The target is a DUF5606 domain-containing protein from Saprospirales: MNIKDLVVVTGIPGIQRIAASRNNGMMVEDLDSGKVHFASIRKHQFSPLESISIYTDDSDAVELKAVLQSMLDNLEETPPVPPNSKPEDLRMYFSKILPNYDRDQVHVSDIKKLIRWFHFLNERGFLTAAADEEE

The starting binder is a nanobody: QVQLVESGGGLVQPGGSLRLSCAASGFPFRFHGMTWVRQAPGKGPEWIATIIGKDIKFYADSTKGRFTISRDNAKNTLYLQMTSLKPEDTALYYCARLPQLPPGGEDYDYRGPGTQVTVSS

This is the structural model for those sequences.
Amino acid sequence: MNIKDLVVVTGIPGIQRIAASRNNGMMVEDLDSGKVHFASIRKHQFSPLESISIYTDDSDAVELKAVLQSMLDNLEETPPVPPNSKPEDLRMYFSKILPNYDRDQVHVSDIKKLIRWFHFLNERGFLTAAADEEE
Amino acid sequence: QVQLVESGGGLVQPGGSLRLSCAASGFPFRFHGMTWVRQAPGKGPEWIATIIGKDIKFYADSTKGRFTISRDNAKNTLYLQMTSLKPEDTALYYCARLPQLPPGGEDYDYRGPGTQVTVSS
Repeated sequence: MNIKDLVVVTGIPGIQRIAASRNNGMMVEDLDSGKVHFASIRKHQFSPLESISIYTDDSDAVELKAVLQSMLDNLEETPPVPPNSKPEDLRMYFSKILPNYDRDQVHVSDIKKLIRWFHFLNERGFLTAAADEEE
Repeated sequence: QVQLVESGGGLVQPGGSLRLSCAASGFPFRFHGMTWVRQAPGKGPEWIATIIGKDIKFYADSTKGRFTISRDNAKNTLYLQMTSLKPEDTALYYCARLPQLPPGGEDYDYRGPGTQVTVSS
């Protein structure tokens, strides 16, 4: 699993690659076209995937990488439900992925995002064991 | 309960230096981006600097390389090192926490009460 240089940018669909950082923003690369664009910190909020975490019920959090790994490890027995599933089905799915997640702070909309990010990354080969070793 | 408490402000002469601190508690500080904002009397808030993750840092043009944002995750503390201070840097400086799960989050979700910086002869 190789998500080291990936970032979510508000207002830009999908997950981008960090191409360069500047004082007032970030150069980000579209993973499908390879095109690089400047995103201003004044217009966008940046969330590198390495810095994203999911709250747990012990007032702490786990890294996104660990959650994605759990989703991958359970893929055969407990595949992700569709993102447009009923809230109860989304919560039930996520309870199997991260049983101690903070149910007050992790909303259904967050679970939908995590499922969409998982599919986006998996379809592009970022979650495979081969991706862990490509460095 | 989320708390952010700034310190290190005060009166300083032009050209002087100050180091602001922001003590954080009540949340897993290491997983949140943090920002400094200032507000002068009669003006709107002005973004100064943001730190995301370990070492991704952004700065407003108004700092012109005079300010440095940093953090110590072991101490749950955010810093702003200010040098070459000017009278126009006079403002209330406050730290703010960025939302954990983007996209769709606001610019920040919690702020501290601020510490006053006054640059005057």

The site spans strands, loops and helices of the target. The binder's CDR1 lies against target Ser53, Tyr55, Asp60, Ala61 and Glu63. CDR2 covers a largely hydrophobic patch around target Met26, Ile41, Phe46 and Pro48, while CDR3 reaches from target Gln45 to the helix carrying Asp110. Residues are numbered sequentially along each chain, not by an antibody scheme. All structures and binding changes here come from computational prediction, not from measurement. Each mutant is built on, and compared with, the best design so far, called the template.

G53L replaces a CDR2 glycine that only grazes target Ser51. It is predicted to improve binding and becomes the template. The leucine rests against target Pro48, Glu50 and Ser51, probably covering surface that glycine leaves bare, although binder Pro103 loses its contact with target Thr10.

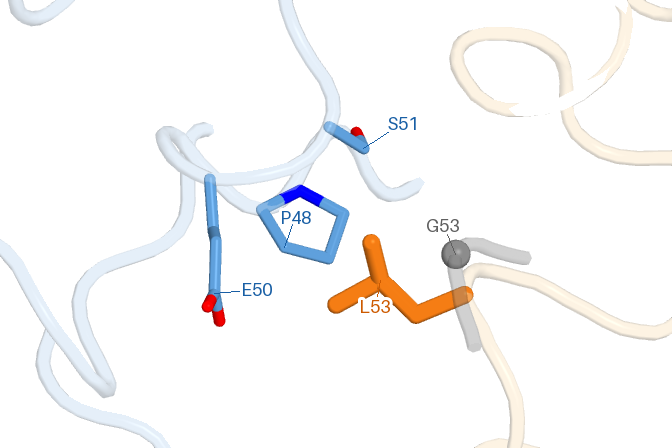
G53L, with the old residue in gray, the new side chain in orange and target Pro48, Glu50 and Ser51 in blue. Here and below, any dashes link polar atoms that lie close in one sampled model; the text follows the consensus of the predictions, so the two can differ.

P102N and P103S together change CDR3, where Pro102 brushes target Ser47 and Lys113 and Pro103 now has no steady partner. Predicted binding improves, and both replacements are kept. Asn102 packs against target Gln45, and Ser103 lightly touches target Lys113. Removing the prolines may let the loop settle more comfortably, but neither replacement can be credited alone.

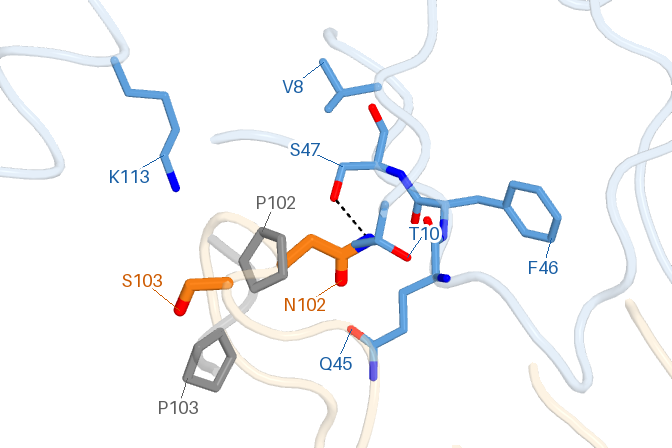
P102N and P103S beside target Val8, Thr10, Gln45, Phe46, Ser47 and Lys113.

F58Y adds a hydroxyl to the CDR2 ring that sits against target Asn23, Gly25, Ile41 and Phe46. The mutant is predicted to impair binding severely. It cannot be placed on the target with confidence, so its contacts are unknown; the snug site may have no room for an added polar group.

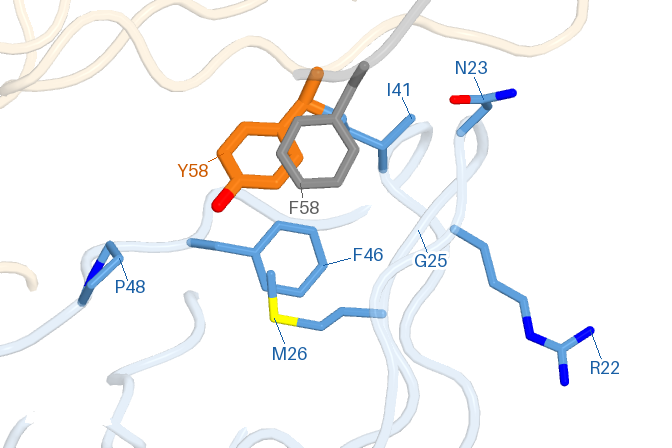
F58Y among target Asn23, Gly25, Met26, Ile41 and Phe46.

H32Y comes paired with K57R. In CDR1, His32 hydrogen-bonds to target Tyr55, while Lys57 in CDR2 skims target Arg22 and Asn23. The pair is predicted to impair binding. Both new residues keep the old contacts, and binder Phe31 and Gln100 pick up target Ser51. However, binder Pro28, Arg30 and Phe31 lose target Tyr55, Asp60 and Ala61, respectively, which suggests that CDR1 shifts out of place.

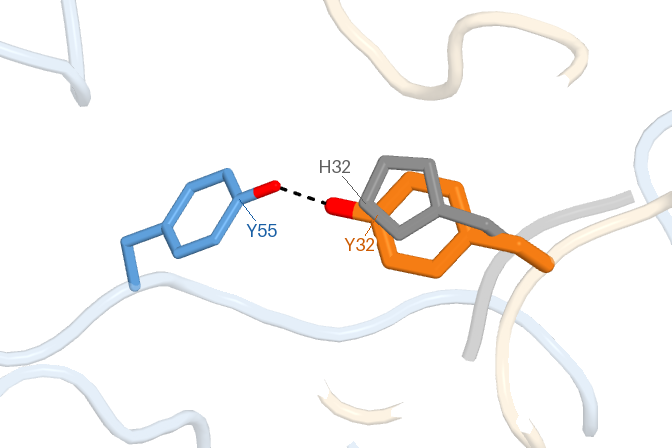
H32Y next to target Tyr55.

P28K puts a positive charge in CDR1, where proline leans on target Tyr55. Binding is predicted to suffer. Lys28 gives up that packing and forms a salt bridge with target Asp60, while binder Arg30 loses its own bridge to the same residue. The lysine seems merely to take over an existing partner, and new contacts from binder Gln100 to target Ser51 and Ile52 do not compensate.

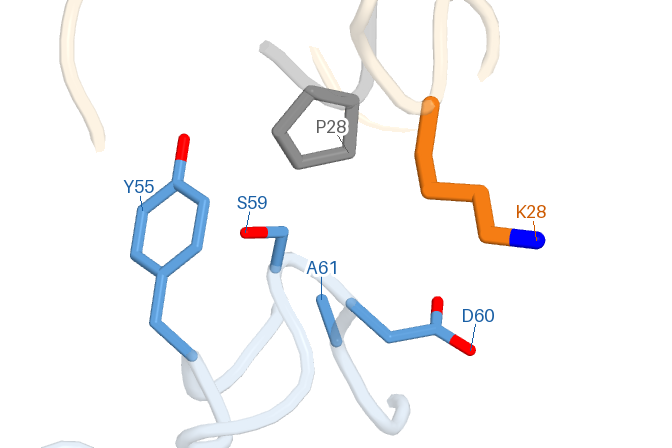
P28K with target Tyr55, Ser59, Asp60 and Ala61.

H32Y alone revisits the histidine that hydrogen-bonds to target Tyr55. It is predicted to impair binding even without K57R. Tyr32 keeps the bond and binder Gln100 gains one to the backbone of target Ser51, but binder Leu101 leaves target Asp110. The larger ring may disturb its neighbours, though the contacts lost differ between the two Tyr32 mutants.

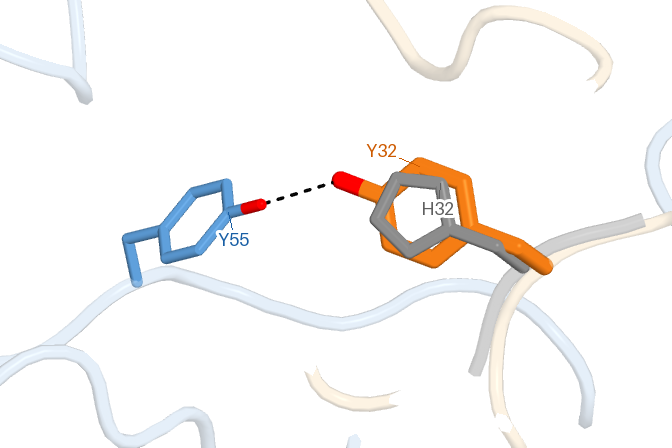
H32Y as a single replacement, with target Tyr55.

I52Y changes a CDR2 isoleucine nestled against target Phe46 and Pro48. Predicted binding falls sharply, and no reliable arrangement of the complex emerges. Tyrosine is plausibly too long, or too polar at its tip, for a spot that suits a compact hydrophobic side chain.

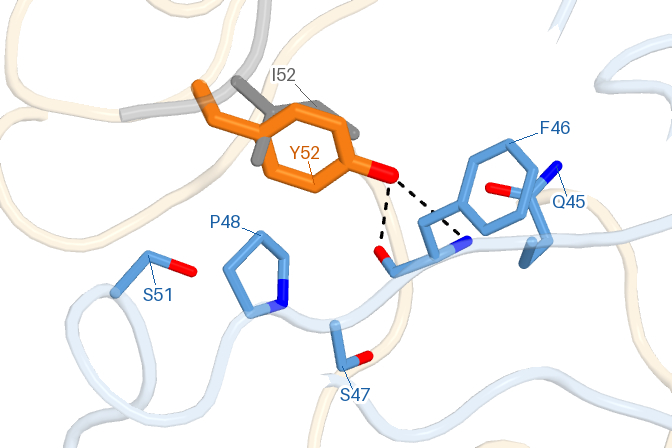
I52Y near target Gln45, Phe46, Ser47, Pro48 and Ser51.

F31L replaces the CDR1 ring lying across target Ser53, Ala61 and Glu63. This is predicted to impair binding greatly. Leucine reaches only Glu63, so hydrophobicity alone appears insufficient: this strand surface seems to need a side chain that can span it.

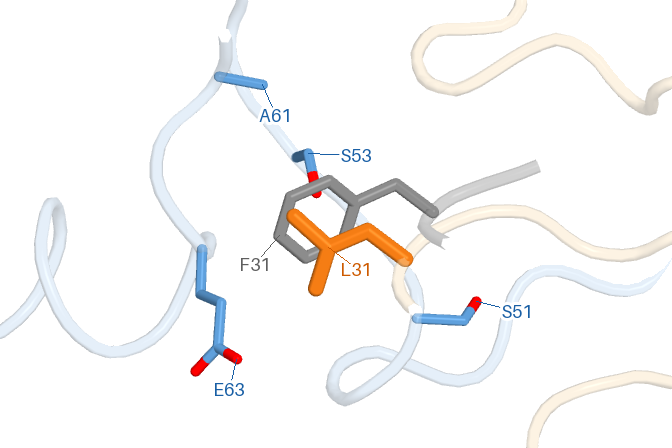
F31L facing target Ser51, Ser53, Ala61 and Glu63.

F58L puts an aliphatic side chain where the binder's phenylalanine meets target Asn23, Gly25, Ile41 and Phe46. A large loss of binding is predicted. Leucine touches the same residues, and the only contact lost is between binder Leu53 and target Pro48. That hardly explains the size of the drop; a flat ring may simply fit more closely.

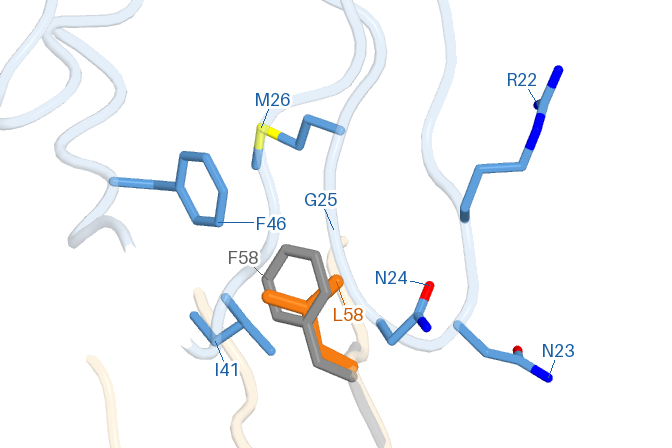
F58L with target Asn23, Gly25, Met26, Ile41 and Phe46.

P28Q and L53Q introduce glutamines where binder Pro28 touches target Tyr55 and binder Leu53 touches target Pro48, Glu50 and Ser51. Together they are predicted to impair binding heavily. Gln28 retains Tyr55 and hydrogen-bonds to the backbone of target Ser59, but Gln53 keeps only Ser51. Binder Lys54 gains a salt bridge to target Glu50, while binder Arg30 and Phe31 lose target Asp60 and Glu63, respectively. Poorer seating of both loops is a likely cause, though the replacements cannot be judged separately.

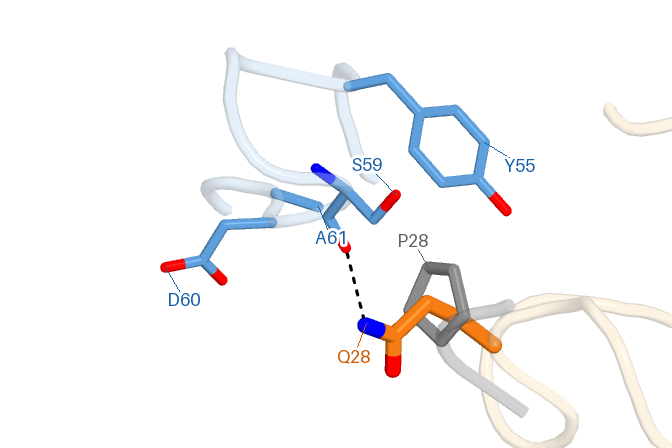
P28Q beside target Tyr55, Ser59, Asp60 and Ala61.

F58V is combined with Q100I. Binder Phe58 covers target Asn23, Gly25, Ile41 and Phe46, and Gln100 in CDR3 hydrogen-bonds to the side chain and backbone of target Ser53. The mutant is predicted to bind far more weakly and has no trustworthy placement. Valine is much smaller than phenylalanine, and isoleucine's side chain cannot hydrogen-bond, so either could contribute.

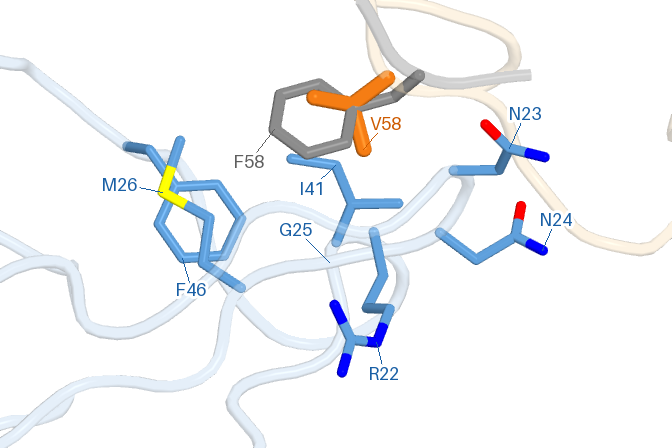
F58V near target Asn23, Gly25, Met26, Ile41 and Phe46.

N102Y enlarges the CDR3 asparagine that rests on target Gln45. Predicted binding is essentially unchanged, and the template keeps Asn102. The tyrosine lies against target Ser53, Ile54, Tyr55 and Asp110 and hydrogen-bonds to the backbones of Ser53 and Tyr55. These added contacts bring no evident gain, perhaps because rearranging the loop offsets them.

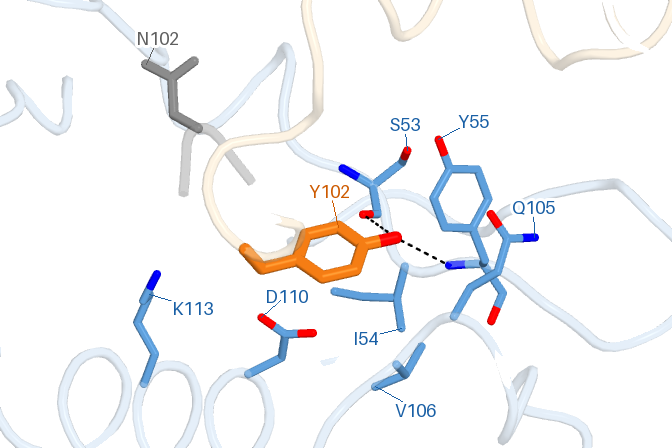
N102Y, with the old binder laid onto the new pose, near target Ser53, Ile54, Tyr55 and Asp110.

G105S alters a CDR3 glycine that has no lasting contact with the target. The replacement is predicted to leave binding about the same and is not kept. Serine finds no steady partner either, as expected for a position away from the interface.

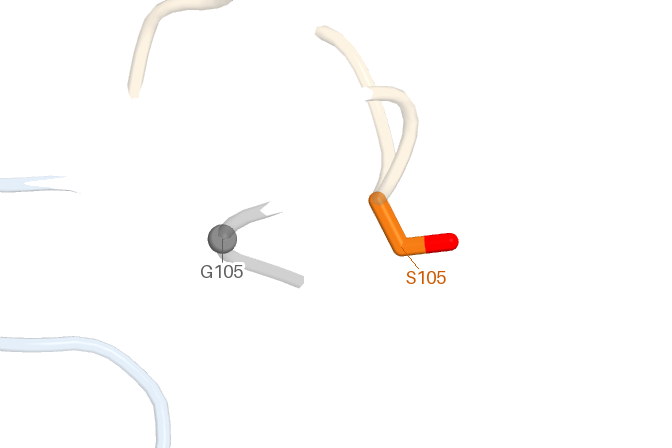
G105S, with the old binder laid onto the new pose and no target residue close enough to draw.

L101W changes the CDR3 leucine lying against target Asp110 and Trp117. It is predicted to improve binding and joins the template. Tryptophan keeps those partners, adds target Ile52, Lys113 and Leu114, and hydrogen-bonds to the backbone of target Ser53. Binder Asn102 now also packs against and hydrogen-bonds to Asp110. The indole probably fills the space beside the helix better than leucine, while its NH supplies a polar anchor.

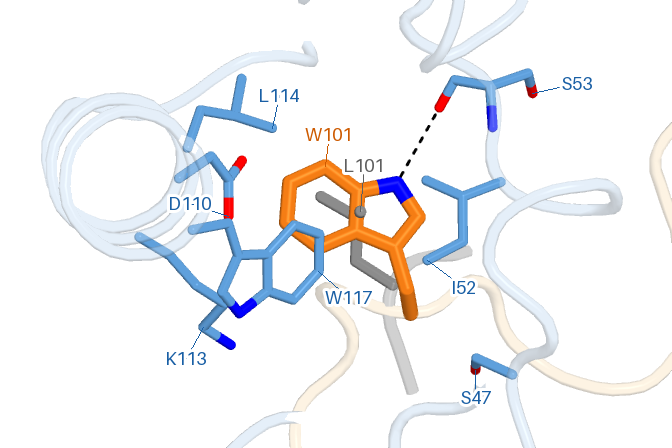
L101W among target Ile52, Ser53, Asp110, Lys113, Leu114 and Trp117.

F58V, now alone, replaces a ring that in this template contacts target Asn23, Gly25, Met26, Ile41 and Phe46. The predicted impairment is large. Valine touches target Asn24, Gly25, Met26 and Ile41 but misses Asn23 and Phe46. Binder Thr50, Pro99 and Trp101 gain contacts with target Ile41, Gln45 and Ile54, respectively, yet these apparently cannot make up for the missing ring.

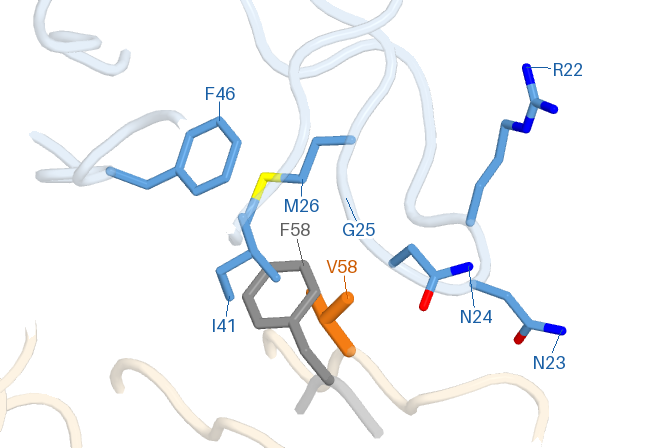
F58V as a single replacement, with target Asn23, Asn24, Gly25, Met26, Ile41 and Phe46.

F31R places arginine where the CDR1 phenylalanine covers target Ser53, Ala61 and Glu63. The mutant is predicted to impair binding. Arg31 packs against Ser53 and Ala61, hydrogen-bonding to the former and to the backbone of the latter, but forms no salt bridge with Glu63. Binder Trp101 and Asn102 pick up target Ile54 and Gln105, whereas binder Arg30 loses its bridge to target Asp60 and binder Gln100 its bond to Ser53. Arginine seems to span more of this surface than leucine does, but at the expense of existing polar pairs.

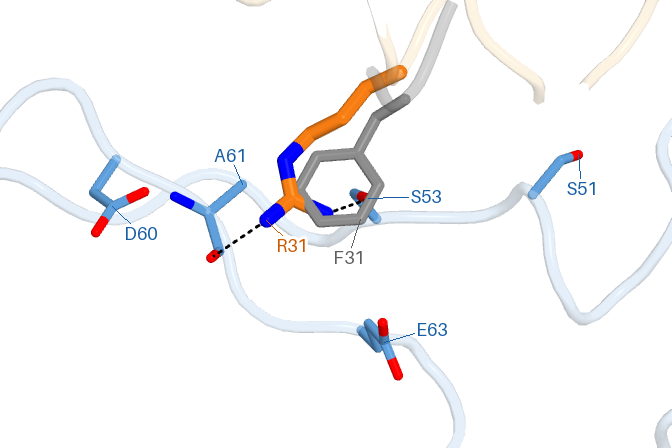
F31R facing target Ser51, Ser53, Asp60, Ala61 and Glu63.

The best design carries G53L, L101W, P102N and P103S, has a confidently modelled interface, and is predicted to bind far better than the starting nanobody: QVQLVESGGGLVQPGGSLRLSCAASGFPFRFHGMTWVRQAPGKGPEWIATIILKDIKFYADSTKGRFTISRDNAKNTLYLQMTSLKPEDTALYYCARLPQWNSGGEDYDYRGPGTQVTVSS

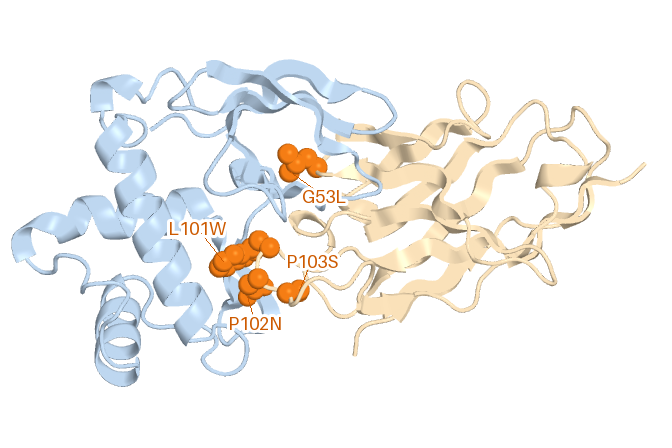
The whole final complex, with the target in pale blue, the binder in pale orange and the side chains that differ from the start as orange spheres.

Against this target, the predictions favor closely fitted hydrophobic side chains in CDR2. Binder position 58 needs phenylalanine over target Ile41 and Phe46, since tyrosine, leucine and valine all fare far worse. Position 52 prefers compact isoleucine to tyrosine, and position 53 benefits from leucine against target Glu50 and Ser51. In CDR3, they favor tryptophan at 101 against the target helix bearing Leu114 and Trp117, with Asn102 and Ser103 as a pair in place of the prolines. In CDR1, they favor the broad ring of Phe31, along with Pro28 and His32 on target Tyr55.

The best model also retains polar links from binder Arg30 to target Asp60, from binder Gln100 to target Ser53, and between the backbones of binder Tyr59 and target Asn23. The predictions argue against resizing side chains that already fit, adding positive charges at 28 or 31 that unsettle the Arg30 bridge, and assuming that extra contacts alone mean stronger binding.